Target, an Asp/Glu racemase from the SAR116 cluster: MTRKPVIGIGQAAFHLAALRSGTFHILTTLAVSIPVIQENVEQQGFSDICIAVLASGVPVLDLEHDPEGSAAVISGHIADIEATAAAPTIILGCAGMTNIHERLQARHDAVLIDPIMAAARLMPALL

Starting design, a 65-residue minibinder: MKFETFEELLEYFKENKEKIKKDPEVMAEFLKEFQKHYGEDPFGELIIEIDGDTLIINGVRIPLN

Co-folded model of the target and the binder:
Amino acid sequence: MTRKPVIGIGQAAFHLAALRSGTFHILTTLAVSIPVIQENVEQQGFSDICIAVLASGVPVLDLEHDPEGSAAVISGHIADIEATAAAPTIILGCAGMTNIHERLQARHDAVLIDPIMAAARLMPALL
Amino acid sequence: MKFETFEELLEYFKENKEKIKKDPEVMAEFLKEFQKHYGEDPFGELIIEIDGDTLIINGVRIPLN
Repeated sequence: MTRKPVIGIGQAAFHLAALRSGTFHILTTLAVSIPVIQENVEQQGFSDICIAVLASGVPVLDLEHDPEGSAAVISGHIADIEATAAAPTIILGCAGMTNIHERLQARHDAVLIDPIMAAARLMPALL
Repeated sequence: MKFETFEELLEYFKENKEKIKKDPEVMAEFLKEFQKHYGEDPFGELIIEIDGDTLIINGVRIPLN
């Protein structure tokens, strides 16, 4: 049976961050998600280059209901990472972050990776 | 773009599959809408398997042809 390509959007983001920058942070919505995300990073072999998995505290519903307010809070967390790491690469690791990615990227020197866009850009190479 | 039901999203995909295959921005919009309708998991992981001319996203089969 022929092996079929399989890619998760988180996996796509990890690989893109590794190729582009070599290390990365992950910023998710709620702290309850951190252990699951850390396990995913470990299972895929990226523990050595994942500097931290952090939570903004902004729930997914707030991202949809109040994108401007949510973006402002998340921007503060990105700025905190920028204060501790030169030119960080940050994966925005949560549902709904795609809607505000462009807004956040415009405000920050950090490289912000959207897992959905990473998967969408890598998928033609697998087709 | 907004879809009231998952069936509407899948119908959009069937009608636009050449655009989705060729343009990563259109693929990203489809995946974004798929993530919204699949569930409210905070991580929102999508696992995409490619089976010839078929995408399998979180177990849902989506023909590309």

The site has two parts. At one, the binder's first strand and the loop before it run along target residues P5 to G10, with backbone hydrogen bonds joining binder L46, I48 and I50 to target I9, I7 and P5, respectively. At the other, the binder's second helix covers a largely nonpolar surface formed by target I116, M117, A120 and M123 and reaches target A95, T98 and N99. All structures and effects described here come from computation, and none has been measured experimentally.

Trial 1 applies L46E+I47E to the starting sequence, the initial working design. Binder L46 rests against target I9, while I47 only grazes target V6, I7 and G8. The result is a large predicted loss, and the variant cannot be placed reliably on the target. A charge beside nonpolar target I9 is a plausible cause, although the two edits are not separated.

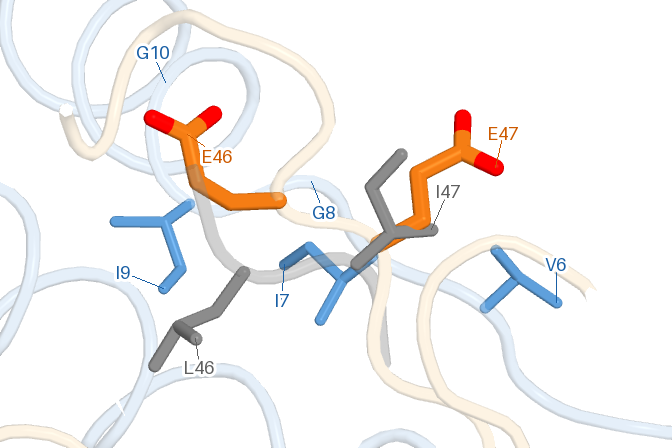
L46E+I47E beside target V6 to G10, with old side chains in gray, new ones in orange and target residues in blue. Throughout, dashed lines are the polar contacts of just the one model drawn; the text follows the consensus of the predictions, so the two can differ.

Trial 2 is Q35E+F43Y. Binder Q35, in the second helix, contacts target A95 and I116, and loop residue F43 contacts target I37. The pair is computed to be unfavorable. Binder E35 keeps only target A95, and Y43 meets target S33 in place of I37. Both replacements are more polar, which may suit these nonpolar partners less well.

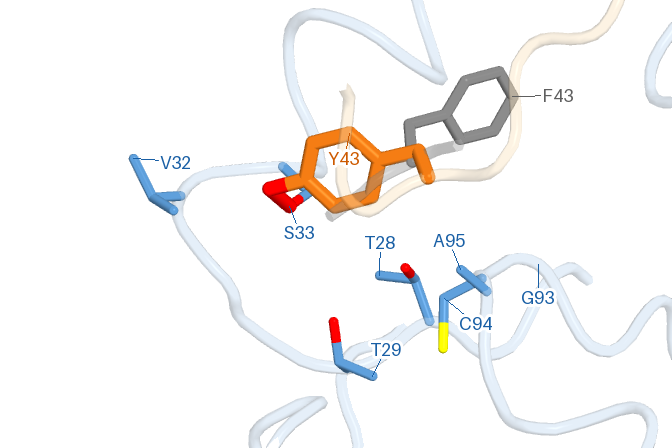
F43Y with nearby target residues, including V32, S33 and G93 to A95.

In trial 3, L31I+P42M changes a helix leucine lying on target I116 and A120 and a loop proline that brushes target S33, C94 and A95. It is predicted to impair binding severely. No dependable model of the complex emerges. Branching near the helix backbone could spoil the fit at position 31, or losing proline could loosen the loop.

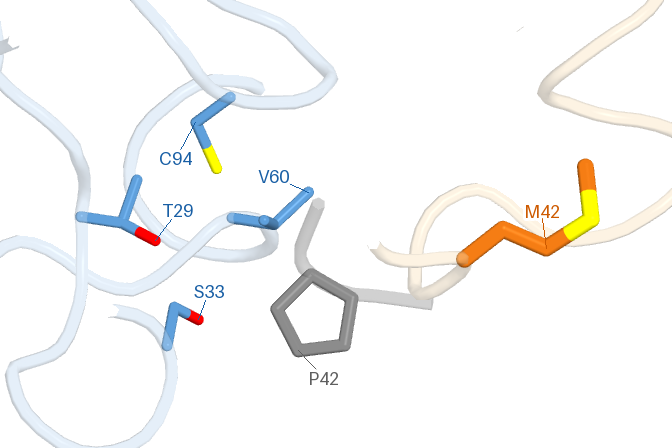
P42M, with the variant overlaid on the earlier design's pose, near target T29, S33, V60 and C94.

Trial 4 makes the single edit G44I, at a loop residue in marginal contact with target I9 and A95. This gives a predicted loss. The isoleucine finds no lasting partner, although binder I48 gains contact with target I7 and binder I50 with target M123. The loop may depend on the small size or backbone freedom of glycine.

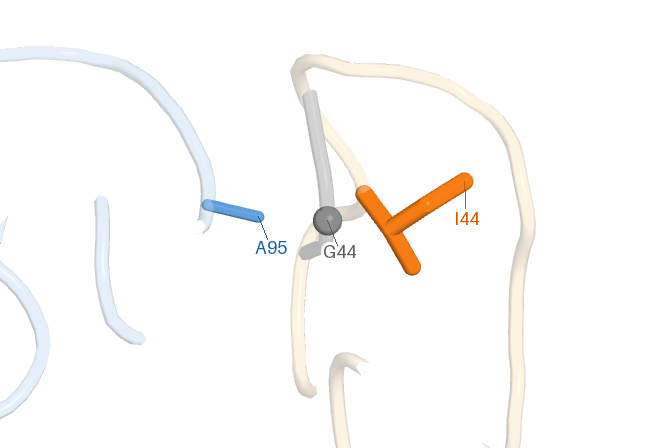
G44I next to target A95.

Trial 5, P24L+I48A, alters both binding elements. Helix residue P24 touches target R121, and strand residue I48 sets its side chain against target M123. The combination is predicted to be strongly deleterious and leaves the binder's placement uncertain. Alanine can still form backbone hydrogen bonds, so lost side-chain packing is a reasonable suspect, though removing the proline may also matter.

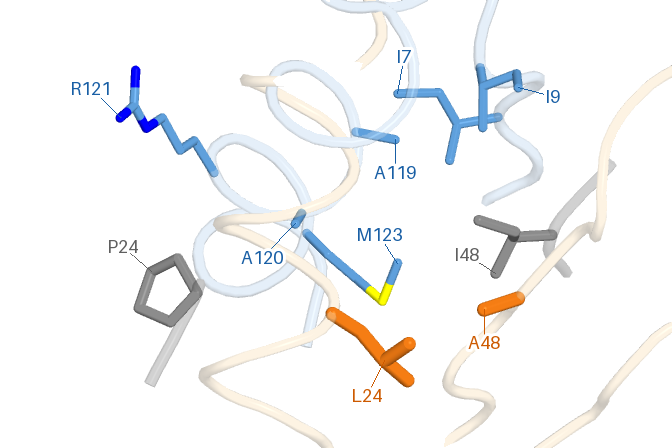
P24L+I48A, superimposed on the earlier design's pose, with target I7, I9, R121 and M123 among the residues drawn.

Trial 6 introduces E25Y+E49D. Binder E25 forms a salt bridge from the helix to target R121, and E49 lies along target K4 and V6 from the strand. These edits are predicted to impair binding. With no reliable bound arrangement, the new contacts are unknown. Tyrosine lacks the charge for the salt bridge and aspartate has a shorter reach, and either could contribute.

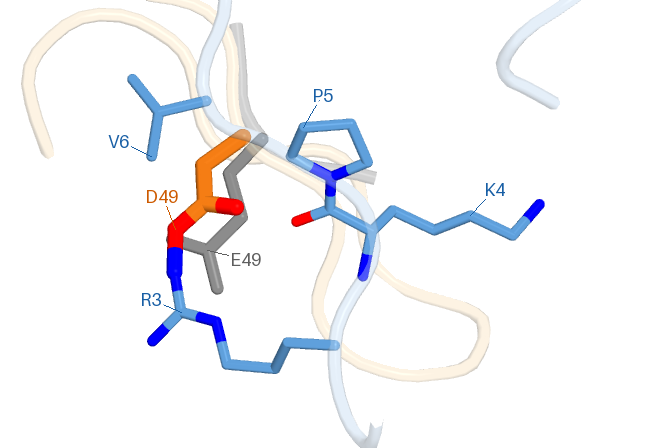
E49D alongside target R3 to V6.

Trial 7, E45K+D51N, replaces two other acidic residues. In the binder loop, E45 touches target G8 and hydrogen-bonds to the backbone of target I9 and G10, while strand residue D51 contacts target K4. The computed effect is unfavorable, and the binding geometry is unresolved. A lysine side chain cannot accept hydrogen bonds from backbone amides, and asparagine removes a negative charge near target K4, so both are possible causes.

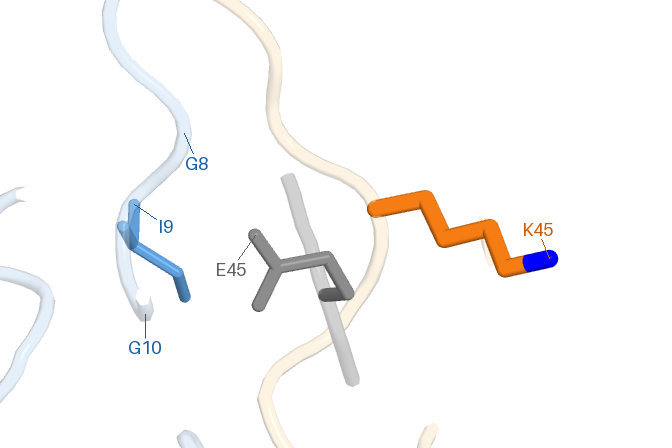
E45K near target G8, I9 and G10.

Trial 8 is H37F, at a position in the second helix that has no consistent contact with the target. The edit is predicted to be beneficial and enters the working design. Phenylalanine makes no consistent contact either, so the contacts do not explain the gain. An effect on the binder's own packing is conceivable.

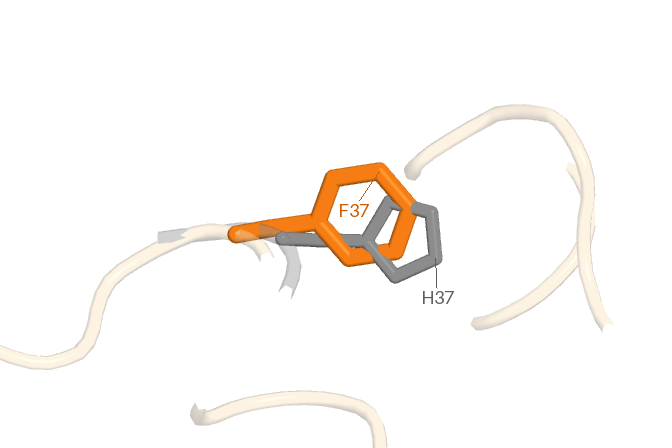
H37F, with no target residue near enough to be drawn.

Trial 9 combines A28L+Q35K on the helix face, where binder A28 meets target M117 and Q35 meets target A95 and I116. A large predicted loss follows, with no well-defined complex. Leucine may be too bulky for the close approach that alanine allows. Position 35 may also disfavor charge, since variants with either sign lose ground, but each carries a second edit.

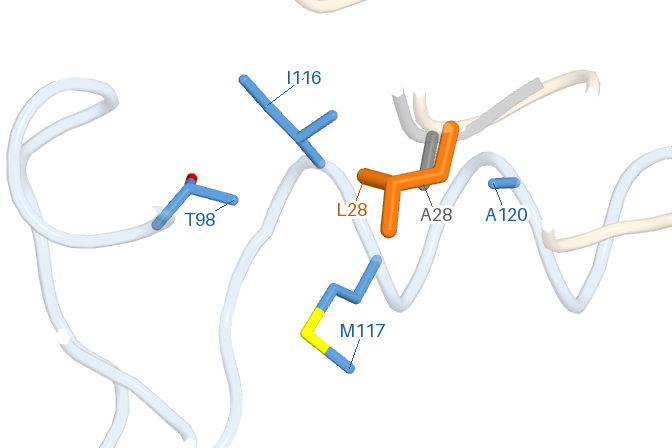
A28L facing target T98, I116, M117 and A120.

Trial 10 is Y38K+F43M. Helix residue Y38 has no persistent target partner. In the current working design, binder F43 contacts target G10, I37 and G93 and shares a backbone hydrogen bond with target A95. The pair is predicted to improve binding, and both edits are carried forward. Binder M43 retains target I37, G93 and the hydrogen bond, while K38 still lacks a partner. A flexible nonpolar chain may fit here more easily than a ring, but no new contact accounts for the gain, and Y38K could act indirectly.

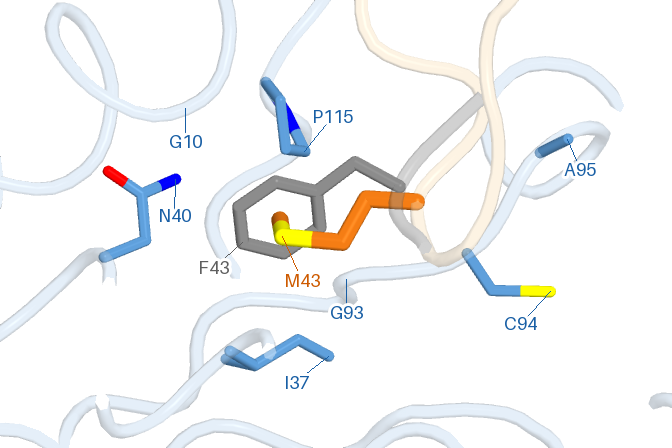
F43M among target residues including G10, I37, G93 and A95.

In trial 11, L31K+D51E replaces the leucine over target I116 and A120 and an aspartate that now forms a salt bridge with target K4. It is computed to be highly unfavorable, and the variant has no trustworthy position on the target. Because D51E preserves the charge, placing lysine on a nonpolar patch seems the likelier cause, though it is not tested alone.

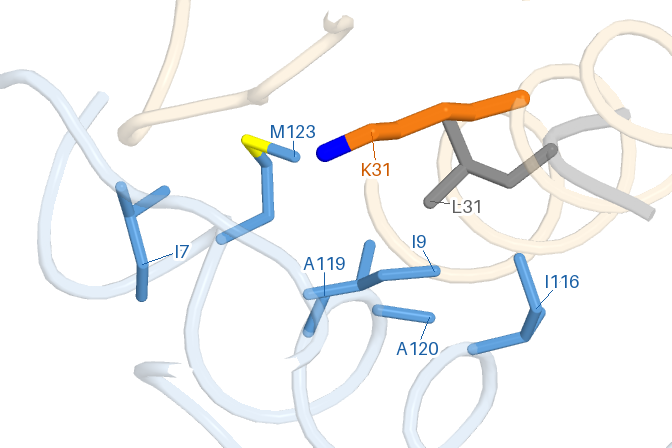
L31K, laid over the earlier design's pose, near target I7, I9, I116, A119, A120 and M123.

Trial 12 makes K32Y+I50V. Binder K32 contacts target T98 and N99 and hydrogen-bonds to the latter, while I50 sits against target P5, L126 and L127. The outcome is a predicted gain, so both edits join the working design. Binder Y32 spreads across target G96, T98, N99 and I116, and V50 keeps the partners and backbone bond of the isoleucine. Elsewhere, binder K36 gains a salt bridge with target E64, while binder Q35, P42 and M43 lose contact with target I116, I37 and G93, respectively. The ring's broader coverage plausibly outweighs the lost hydrogen bond, but the gain cannot be assigned to one edit.

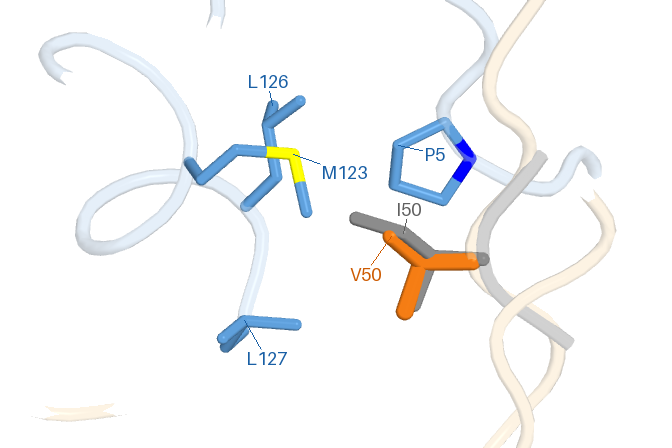
I50V with target P5, M123, L126 and L127.

Trial 13, Y32T+I48F, exchanges the tyrosine covering target G96, T98, N99 and I116 and the strand isoleucine touching target M123. It is predicted to be markedly deleterious. Binder T32 only skims the surface, K36 loses its salt bridge, and V50 loses target L127. Binder F48 keeps its backbone bond and reaches target I7, I9, A119 and M123. These added contacts may fail to compensate for the missing tyrosine, or the larger side chain may itself displace the strand.

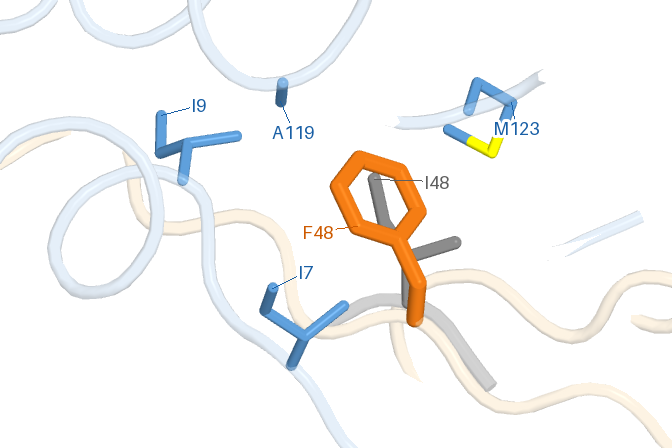
I48F among target I7, I9, A119 and M123.

Trial 14 pairs L31V+G44I, changing the leucine on target I116 and A120 and the glycine that lightly touches target I9 and A95. The predicted loss is large. Binder V31 keeps target I116 but loses A120, and I44 now meets target V36. Binder P24 and A28 gain target A120 and I116, respectively, whereas binder M27 loses target M123 and P42 loses target S33 and V36. This suggests that both helix and loop shift. G44I is unfavorable alone in an earlier background, and the short, branched valine probably adds to the cost.

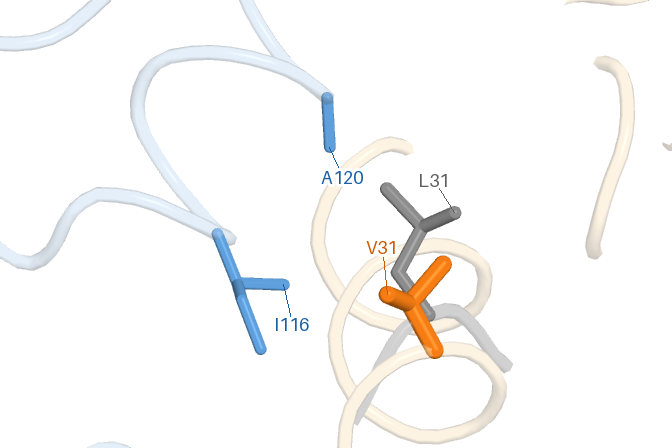
L31V opposite target I116 and A120.

Trial 15 is L46R, at the loop residue that both lies against target I9 and pairs with its backbone. This edit alone is predicted to impair binding greatly, and no convincing complex is obtained. Together with the glutamate variant in trial 1, it suggests that target I9 needs a nonpolar neighbor and tolerates neither charge well.

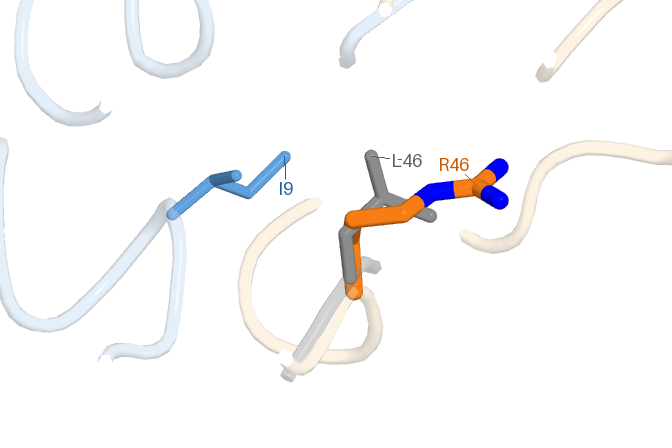
L46R beside target I9.

Trial 16 introduces Y32E+V50L. Binder Y32 covers target G96, T98, N99 and I116, and V50 contacts target P5, L126 and L127. The pair is computed to be strongly unfavorable. Binder E32 touches target T98 and hydrogen-bonds to the backbone of target N99, but gives up G96 and I116. Binder L50 keeps the backbone bond to target P5, yet packs against only target L127. Binder Q35 and M43 regain target I116 and G93, respectively. Reduced packing at either edited position, or both, is the likely explanation.

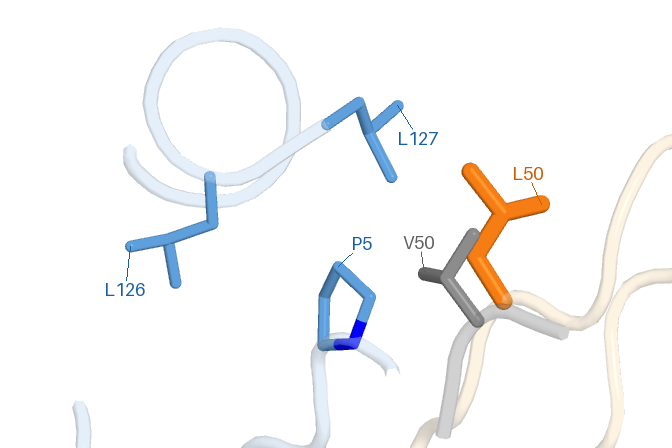
V50L near target P5, L126 and L127.

The best design overall is the one from trial 12, carrying K32Y+H37F+Y38K+F43M+I50V. It shows a large predicted gain over the start, and its interface is modelled with confidence.

Final design: MKFETFEELLEYFKENKEKIKKDPEVMAEFLYEFQKFKGEDPMGELIIEVDGDTLIINGVRIPLN

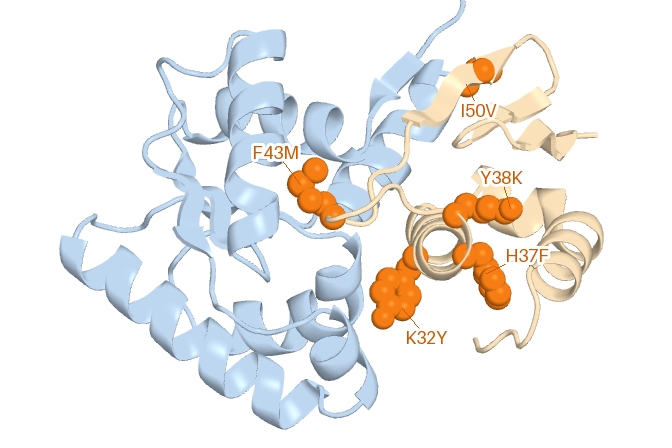
The whole final complex, with the target in pale blue, the binder in pale orange and side chains that differ from the start as orange spheres.

The predictions favor a binder that pairs its backbone with target P5, I7 and I9 and supports that pairing with aliphatic side chains: leucine at binder position 46, isoleucine at 48 and a β-branched residue, valine or isoleucine, at 50. On the binder helix, they favor a small residue at 28 against target M117, leucine at 31 over target I116 and A120, tyrosine at 32 across target G96, T98, N99 and I116, and neutral glutamine at 35, with binder K36 reaching target E64. The preferred loop has methionine at 43 beside target I37, glycine at 44 and glutamate at 45 near the target backbone. Binder F37 is also favored despite lacking a steady target contact, and K38 is retained along with M43.

The predictions argue most directly against arginine at binder position 46 and isoleucine at 44, each tested alone. Paired edits suggest also avoiding negative charge at 46, charge or β-branching at 31, charge at 35, bulk at 28, small or acidic residues at 32, a much smaller or larger side chain at 48, and leucine at 50.